Editing a minibinder against a Lacibacter DUF2807 domain-containing protein

Target sequence: MNVKHLLTAVLLLVTTAASAQTTEKRKSAITKVNVQPFQKLVINASIDVLLIEDNEPGILYIEGDSTFFGDISVKQENGILTIGASKNKSFKYKIYIGLPVKNLAVVDIYENSFVTGMNTLKSKDLVINIYNDCVVNLKSTGKIEIRSGDDISYTFHKKLPREYRNRTGK

Starting binder sequence: MSAYESLIEEFANDDDAITIMRDNERGYIYVKFGDGDIEVYDANDPSKIPIDEDEKEELEALFDSFQ

Predicted starting complex, target first:
């Protein structure tokens, strides 16, 4: 096996993912979107999504450079919450979606996004469908199933962010 | 369930497996465990690919850059 070529390809993918681990302290703006109960999340934007297991969800937070807020869409129908964008570009490190969840069962990832669980999810069965290169960093008390397309690369971590982990003890 | 999906499910739910990476260009899956072990699998016909000490050290550096 040619380890040099292996590490070069993996390092490129990992370097992109590692840049997503640190939340910027400086915040430009925050807005809230009321959401109804959902069990399926569709991520159709290249963006940072922060999942928080919460017994009383109902608010989605959009945080970051407010000049981009108009480019982000939040749609909901039949227990499916969809995060999308009107422009084909990366919002990673610019817009963070803070999303309290309960009974989350399915996450569909259609764009090169970062998905981070800020605490341990309590999903009994969680299916993560990956349709584009992405990084997922989360844990669940239940079963996790990861499905992906044949032509994609991804990273799946089970390491909670240190800041949030210290607050919750989990 | 395909052999690939079964392998990923095993490691996704294995408390000892900390990181799973799928590299489409190489057709490999890399798994880093909490004890520092690293395993490489063929993503297309899941079987473990042996790695030597030099390869292991390079993979360890890669996973450490992820921290």
């Amino acid at each position: 096996m040619n380890v040099k070529h292996l590490l070069t390809a993996v390092l490129l993918l990992v370097t992109t993912a590692a840049s997503a681990q640190t939340t910027e302290k400086r915040k430009s703006a925050i807005t809230k979107v009321n959401v109804q109960p959902f069990q399926k999340l569709v991520i159709n934007a290249s963006i940072d999504v922060l999942l928080i297991e919460d017994n009383e969800p109902g608010i989605l937070y959009i945080e970051g450079d407010s000049t981009f807020f108009g480019d982000i869409s939040v749609k909901q129908e039949n227990g499916i919450l969809t995060i999308g964008a009107s422009k084909n570009k990366s919002f990673k490190y610019k817009i963070y979606i803070g999303l309290p969840v309960k009974n989350l069962a399915v996450v569909d990832i259609y764009e090169n996004s970062f998905v981070t669980g800020m605490n341990t999810l309590k999903s009994k069965d969680l299916v993560i469908n990956i349709y584009n290169d992405c990084v997922v960093n989360l844990k669940s008390t239940g079963k996790i199933e990861i499905r992906s397309g044949d032509d994609i690369s991804y990273t799946f971590h089970k390491k909670l962010p240190r800041e949030y982990r210290n607050r919750t003890g989990k | 369930m395909s052999a690939y999906e079964s392998l990923i499910e095993e490691f996704a739910n294995d408390d000892d497996a900390i990181t799973i990476m799928r590299d489409n260009e190489r057709g490999y899956i890399y798994v880093k465990f909490g004890d520092g072990d690293i395993e490489v699998y063929d993503a297309n016909d899941p079987s473990k690919i042996p790695i030597d000490e030099d390869e292991k050290e390079e993979l360890e550096a890669l996973f450490d850059s992820f921290q």

The site on this Lacibacter DUF2807 domain-containing protein lay mainly between Lys143 and Lys158, a stretch comprising two strands and their adjoining loops. The 67-residue binder paired its first strand with target Tyr154 to Lys158 and laid its first helix against Lys143, Ile144 and Ile146. Throughout, residues numbered up to 67 belong to the binder, and those above 100 to the target.

All structures and changes in binding were computed, and none was checked by experiment. Each round edited the working design, the best so far, and was compared with it.

1. The first round tested p.Ile20Tyr/p.Asp23Ile in the first strand. Ile20 paired backbones with target Phe156 and packed against it, while Asp23 only grazed Ser153. The pair was predicted to be severely damaging and was dropped. No reliable binding arrangement emerged. Tyrosine may have been too bulky beside Phe156, although the second edit could also have been responsible.

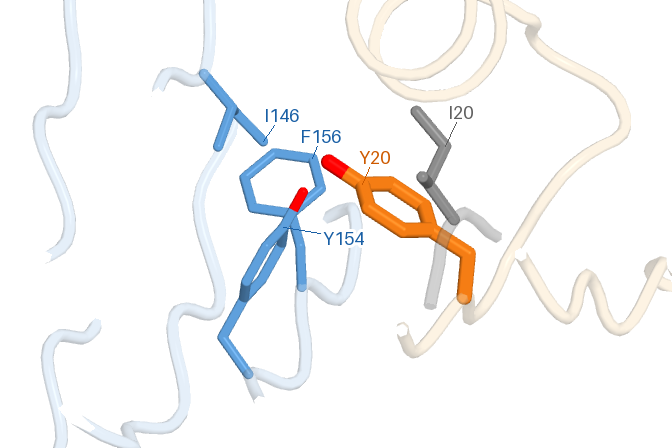
The p.Ile20Tyr edit with target Ile146, Tyr154 and Phe156, showing the old side chain in gray, the new one in orange and target residues in blue. Throughout, dashed lines are the polar contacts of just the one model drawn; the discussion ignores those that don't recur across predictions.

2. In the first helix, p.Glu9Asn replaced a glutamate that formed a salt bridge with target Lys143. This was predicted to be advantageous and became the working design. Asn9 packed on Glu145 and hydrogen-bonded to the Ile146 backbone. Nearby, Ala12 gained contact with Phe156, Glu5 bonded to the Ser148 backbone, and Tyr4 exchanged Ser148 and Tyr154 for Asp150. A short, neutral amide probably suited this spot because it could reach the target's backbone without placing negative charge beside Glu145.

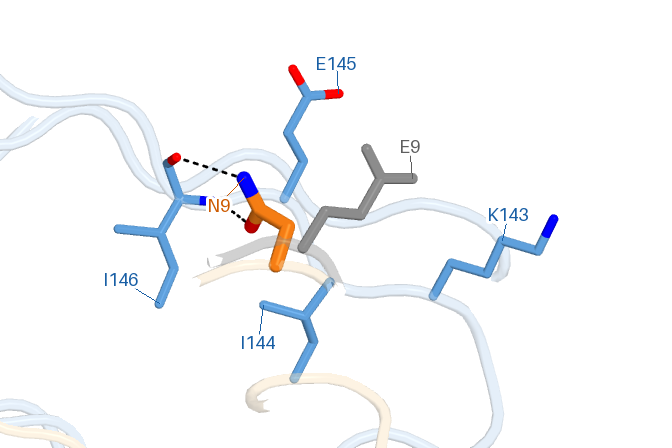
The p.Glu9Asn edit with target Lys143, Ile144, Glu145 and Ile146.

3. Next came p.Ala12Val/p.Phe66Val. Ala12, in the first helix, touched Phe156 and bonded to Lys158 through its backbone; Phe66, in the second helix, brushed Thr155 and His157. The combination, predicted to be advantageous, was carried forward. Val12 kept alanine's contacts and added Ile144 and Ile146, and Val66 settled against Thr155 and His157, though Ile8 and Ile20 lost some packing. Valine plausibly filled the hydrophobic patch better than alanine, but either edit could have supplied the gain.

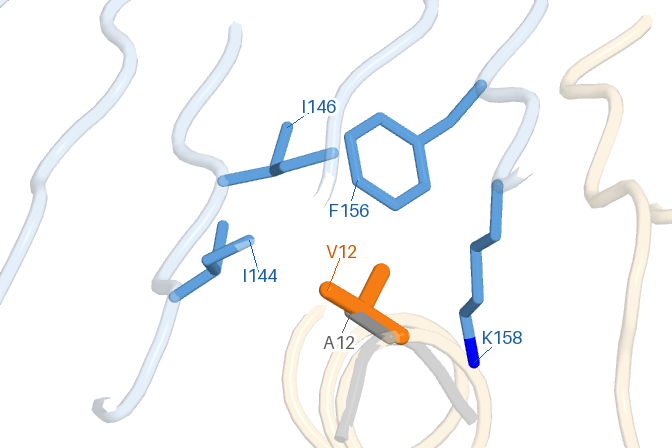
The p.Ala12Val edit with target Ile144, Ile146, Phe156 and Lys158.

4. The pair p.Glu5Ala/p.Val12Ala shortened two side chains on the first helix. Glu5 had bonded to the Ser148 backbone, and Val12 had covered Ile144, Ile146 and Phe156. The predicted effect was severely damaging, so both original residues stayed. The variant had no dependable pose. Since earlier designs had docked with Ala12, losing a polar anchor and hydrophobic packing together may have been the problem.

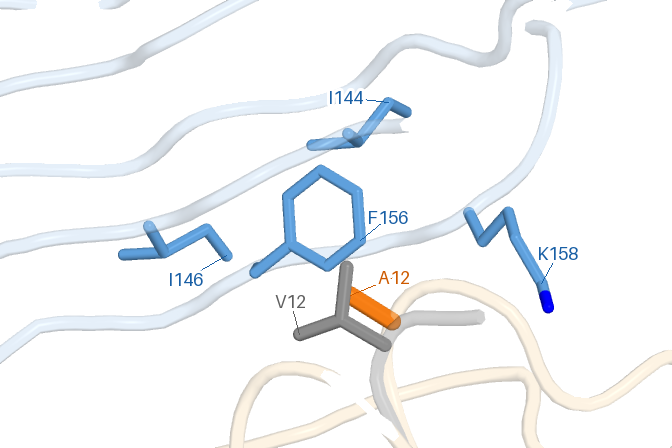
The p.Val12Ala edit with target Ile144, Ile146, Phe156 and Lys158.

5. This round combined p.Ala17Val/p.Ile18Val/p.Asn24Ser. Loop residue Ala17 and strand residue Ile18 bonded to Lys158 through their backbones. Asn24, in the loop after the strand, packed on Asp151 and Ser153 and made a backbone bond to the latter. The set was predicted to be tolerated, with no clear gain, and was not kept. Both valines preserved the backbone bonds, as similar side chains often can. Ser24 packed on Asp151 and Ile152 and added hydrogen bonds to Ser153 and the Asp151 backbone, without evident benefit.

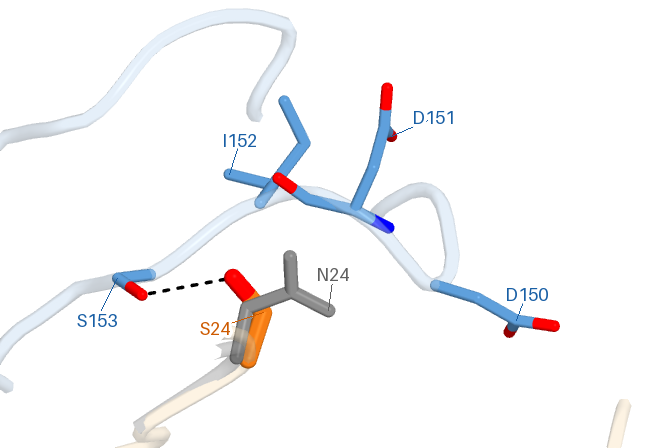
The p.Asn24Ser edit with target Asp150, Asp151, Ile152 and Ser153.

6. The edits p.Ala17Val/p.Asn44Asp/p.Pro46Thr all fell in loops. Of the old residues, only Ala17 made steady target contact, through its backbone to Lys158. These too were predicted to be tolerated, leaving the working design unchanged. Val17 retained the bond, and Asp44 and Thr46 stayed clear of the target, which likely explains the neutral result. Tyr4 regained Ser148 and Tyr154 as Glu5 released Ser148.

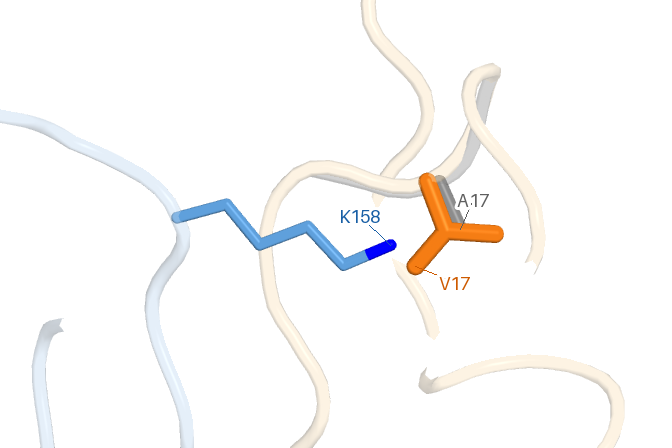
The p.Ala17Val edit with target Lys158.

7. In p.Phe11Trp/p.Asn13Val/p.Ile20Pro, each old residue made a hydrogen bond: Phe11 through its backbone to Lys158, its helix neighbour Asn13 to the Ile144 backbone, and Ile20 across the strand pairing to Phe156. Together the edits were predicted to be severely damaging and were discarded. No convincing complex formed. Proline lacks the backbone NH used in strand pairing, and valine cannot hydrogen-bond through its side chain, so both were plausible causes.

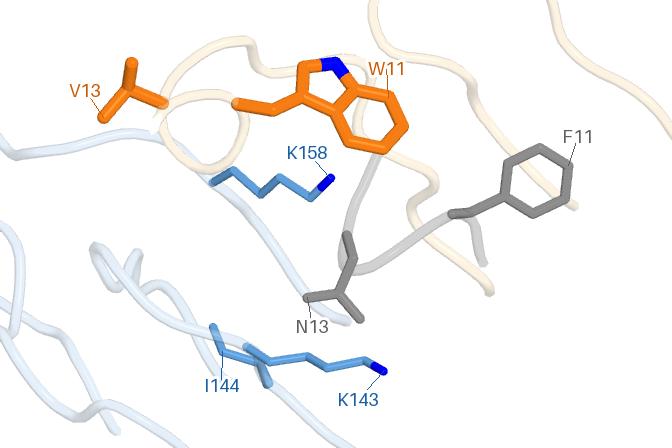
The p.Phe11Trp/p.Asn13Val edits laid onto the earlier design's pose, with target Lys143, Ile144 and Lys158.

8. The first helix received p.Glu5Tyr/p.Asn9Gln/p.Asn13Lys. The original side chains bonded to the backbones of Ser148, Ile146 and Ile144, respectively. Replacing them was predicted to be severely damaging, and they were retained. The variant docked differently: Tyr5 lay on Arg147, Gln9 paired backbones with Ile146, and Lys13 skimmed Ser140 to Gly142. The original row of polar side chains had probably held the helix in register.

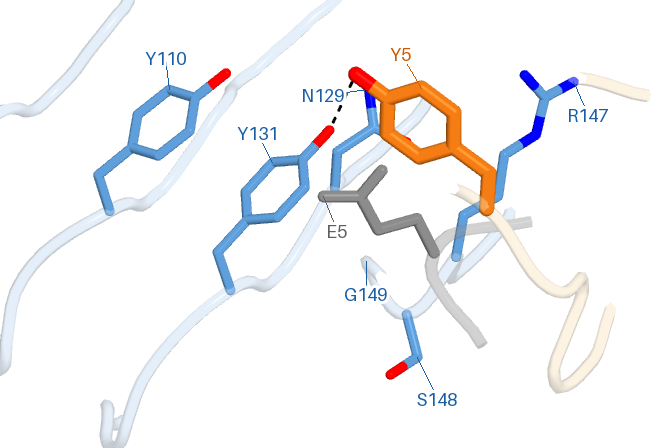
The p.Glu5Tyr edit with the old binder laid onto the new pose, near target Tyr131, Arg147, Ser148 and Gly149.

9. The set p.Asn9Glu/p.Ala17Arg/p.Asn24Ile altered the contacts of Asn9 with Glu145 and Ile146, Ala17 with Lys158, and Asn24 with Asp151 and Ser153. It was predicted to be severely damaging and went no further. The binder shifted, with Glu9 losing steady contact, Arg17 bonding to Gly117 and Asn137, and Ile24 resting on Asn132 and Asp133. Glu9 had been compatible with the starting pose, so arginine near Lys158 or isoleucine at a polar loop seemed likelier causes of the move.

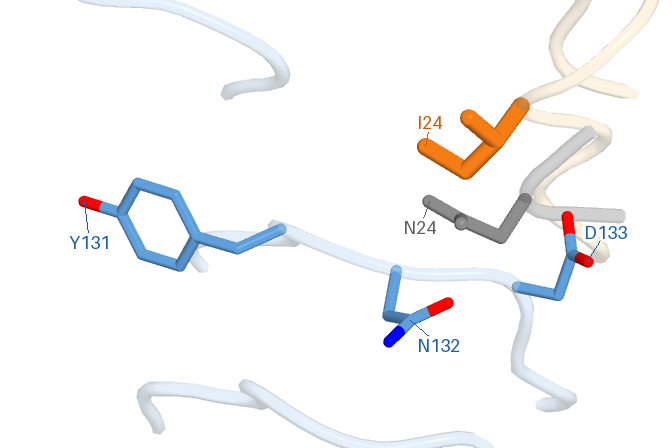
The p.Asn24Ile edit with the old binder laid onto the new pose, near target Tyr131, Asn132 and Asp133.

10. A single edit, p.Ile20Leu, changed the strand residue whose backbone paired with Phe156. It was predicted to be damaging, and isoleucine stayed. Leu20 kept the pairing and even packed on Phe156, while Tyr4 and Glu5 traded bonds as in round 6, so the contacts did not explain the loss. Isoleucine's beta-branched shape, which favors strands, may have mattered.

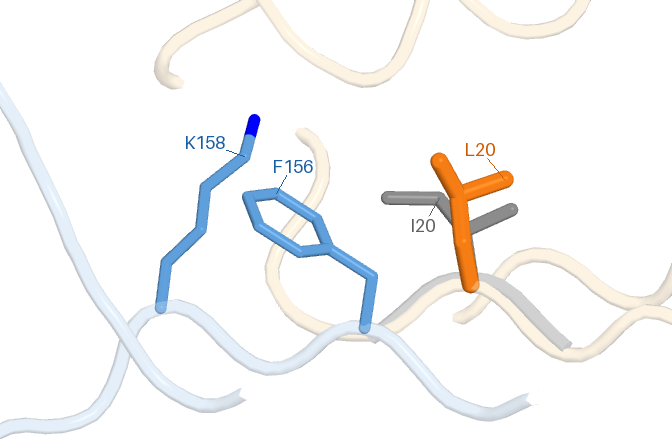
The p.Ile20Leu edit with target Phe156 and Lys158.

11. The edits p.Tyr4Leu/p.Glu5Gly/p.Asn24Ser affected residues facing the target's Ser148 to Ser153 loop. Tyr4 grazed Ser148, Glu5 bonded to its backbone, and Asn24 met Asp151 and Ser153. The prediction was that the set was severely damaging, and it was abandoned. In a different pose, Leu4 and Gly5 had no lasting contacts and Ser24 bonded to Asp133. As Ser24 had been tolerated before, the helix edits were the likelier cause: both removed polar groups, and glycine tends to loosen helices.

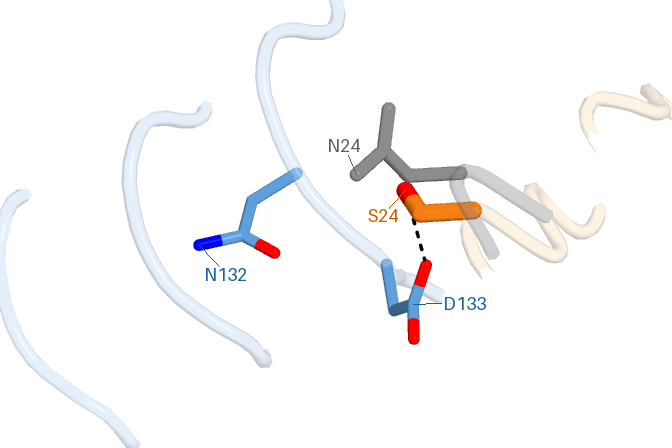
The p.Asn24Ser edit with the old binder laid onto the new pose, near target Asn132 and Asp133.

12. This round introduced p.Arg22Gln/p.Asp23Lys/p.Gln67Met. Strand residue Arg22 paired with and packed on Tyr154 and bonded to the Ile152 backbone. Asp23 brushed Ser153, and terminal Gln67 brushed His157 and Lys159. The trio, predicted to be damaging, was set aside. Gln22 kept arginine's contacts and added Gly149 and Asp150, while Lys23 and Met67 remained peripheral. Contacts gave no clear explanation, though positive charge at position 22 may have complemented Asp150 and Asp151.

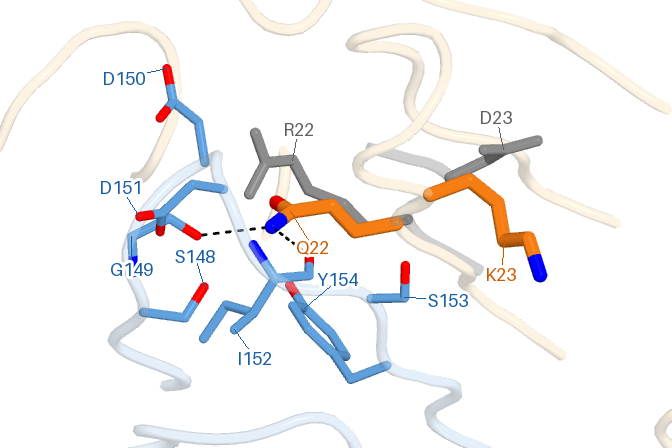
The p.Arg22Gln/p.Asp23Lys edits with target Ser148 through Tyr154.

13. With p.Thr19Ser/p.Asp52Thr/p.Val66Ser, two edits bordered His157. Strand residue Thr19 bonded to and packed on it, Val66 packed on it and Thr155, and loop residue Asp52 had no steady target contact. The set was predicted to be advantageous and became the working design. Ser19 kept the hydrogen bond, Ser66 added one to His157 while still touching Thr155, and Gln67 came to rest on the histidine. Thr52 stayed off the target. Small hydroxyl side chains may suit the polar ring, though no edit was tested alone.

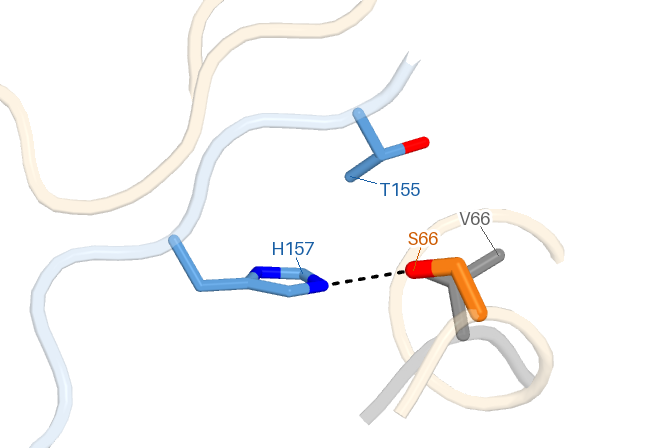
The p.Val66Ser edit with target Thr155 and His157.

14. Next were p.Asn9Tyr/p.Ala17Lys/p.Ile18Leu. Asn9 engaged Glu145 and the Ile146 backbone, and the backbones of Ala17 and Ile18 held Lys158. These edits were predicted to be severely damaging and were not adopted. No trustworthy pose was found. A bulky ring probably could not replace asparagine's short-range bond, and Lys17 may have repelled Lys158, echoing the arginine of round 9.

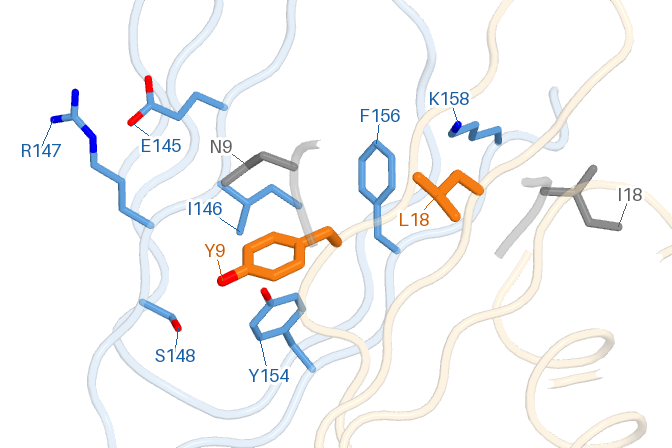
The p.Asn9Tyr/p.Ile18Leu edits laid onto the earlier design's pose, with target Glu145, Ile146, Arg147, Phe156 and Lys158.

15. In p.Met1Asn/p.Asn13Met/p.Ile20Asp, the old residues were N-terminal Met1 against Glu145, Asn13 bonded to the Ile144 backbone, and Ile20 paired with Phe156. Predicted to be severely damaging, the set was rejected. Docking again gave no reliable answer. Aspartate is a poor strand former and would put charge beside a hydrophobic ring, while methionine cannot reproduce asparagine's bond; either could have contributed.

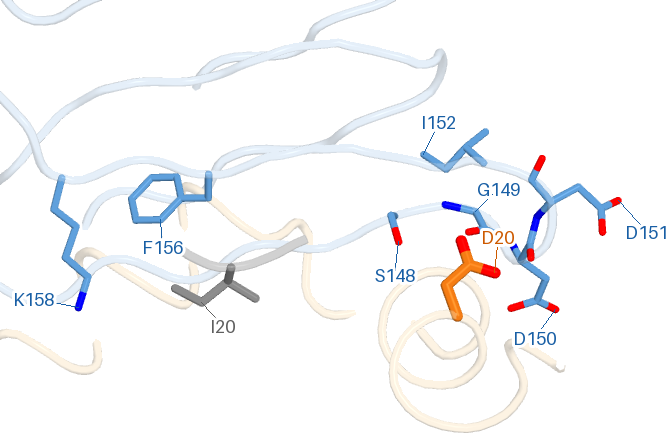
The p.Ile20Asp edit laid onto the earlier design's pose, with target Ser148 through Ile152, Phe156 and Lys158.

16. The edits p.Phe11Tyr/p.Asn24Ser/p.Pro46Thr involved the helix and two loops. Phe11 bonded to Lys158 through its backbone, Asn24 now touched Asp151, Ile152 and Ser153, and Pro46 made no steady contact. The combination was predicted to be advantageous and was kept. Tyr11 preserved the backbone bond, Ser24 added a hydrogen bond to Ser153, Thr46 remained off the target, and Tyr4 packed on Asp150. Because Ser24 and Thr46 had each appeared in neutral sets, the gain may have come from Tyr11 or from the combination in this newer background.

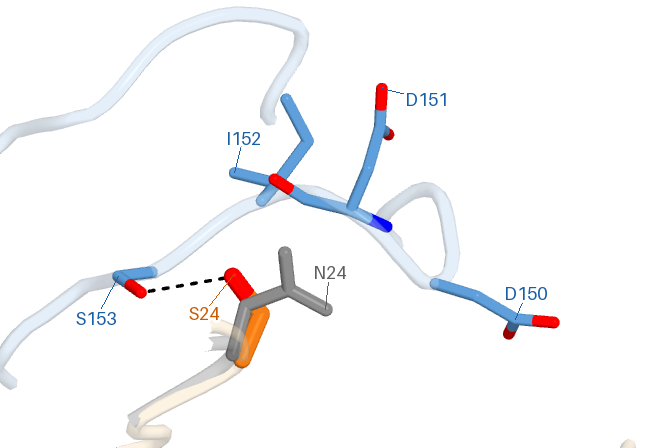
The p.Asn24Ser edit with target Asp150, Asp151, Ile152 and Ser153.

The best design came from round 16 and carried p.Glu9Asn/p.Phe11Tyr/p.Ala12Val/p.Thr19Ser/p.Asn24Ser/p.Pro46Thr/p.Asp52Thr/p.Phe66Ser. It was predicted to be far better than the start, with a confidently modelled interface.

Final binder sequence: MSAYESLINEYVNDDDAISIMRDSERGYIYVKFGDGDIEVYDANDTSKIPITEDEKEELEALFDSSQ

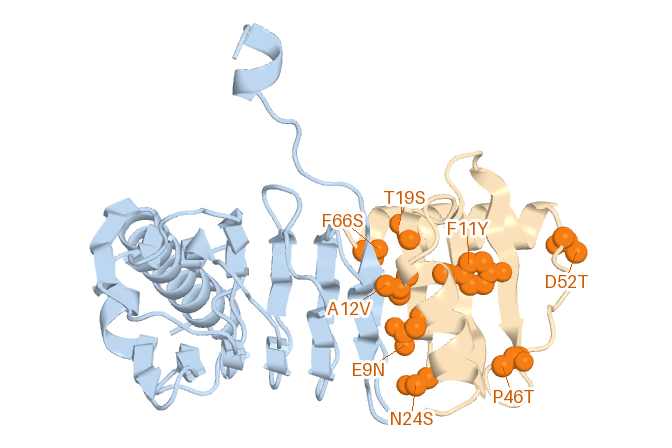
The whole final complex, with the target in pale blue, the binder in pale orange and side chains that differ from the start as orange spheres.

Against this target, the predictions favored a binder strand paired with Tyr154 to Lys158, with isoleucine at position 20 and arginine at 22 near the acidic loop. Along the helix, they favored Glu5, Asn9 and Asn13 bonding to the target's backbone, and a compact hydrophobic residue, Val12, over Ile144, Ile146 and Phe156. Small hydroxyl side chains suited positions 19 and 66 beside His157 and position 24 beside Ser153, while Lys158 was held by backbone groups at 11, 12, 14, 17 and 18.

The predictions disfavored replacing Ile20, even with leucine, and exchanging Asn9 for the starting glutamate. Removing the bonds of Glu5 or Asn13, enlarging position 9 and placing positive charge at 17 also accompanied large predicted losses, although those edits were only tested in combination.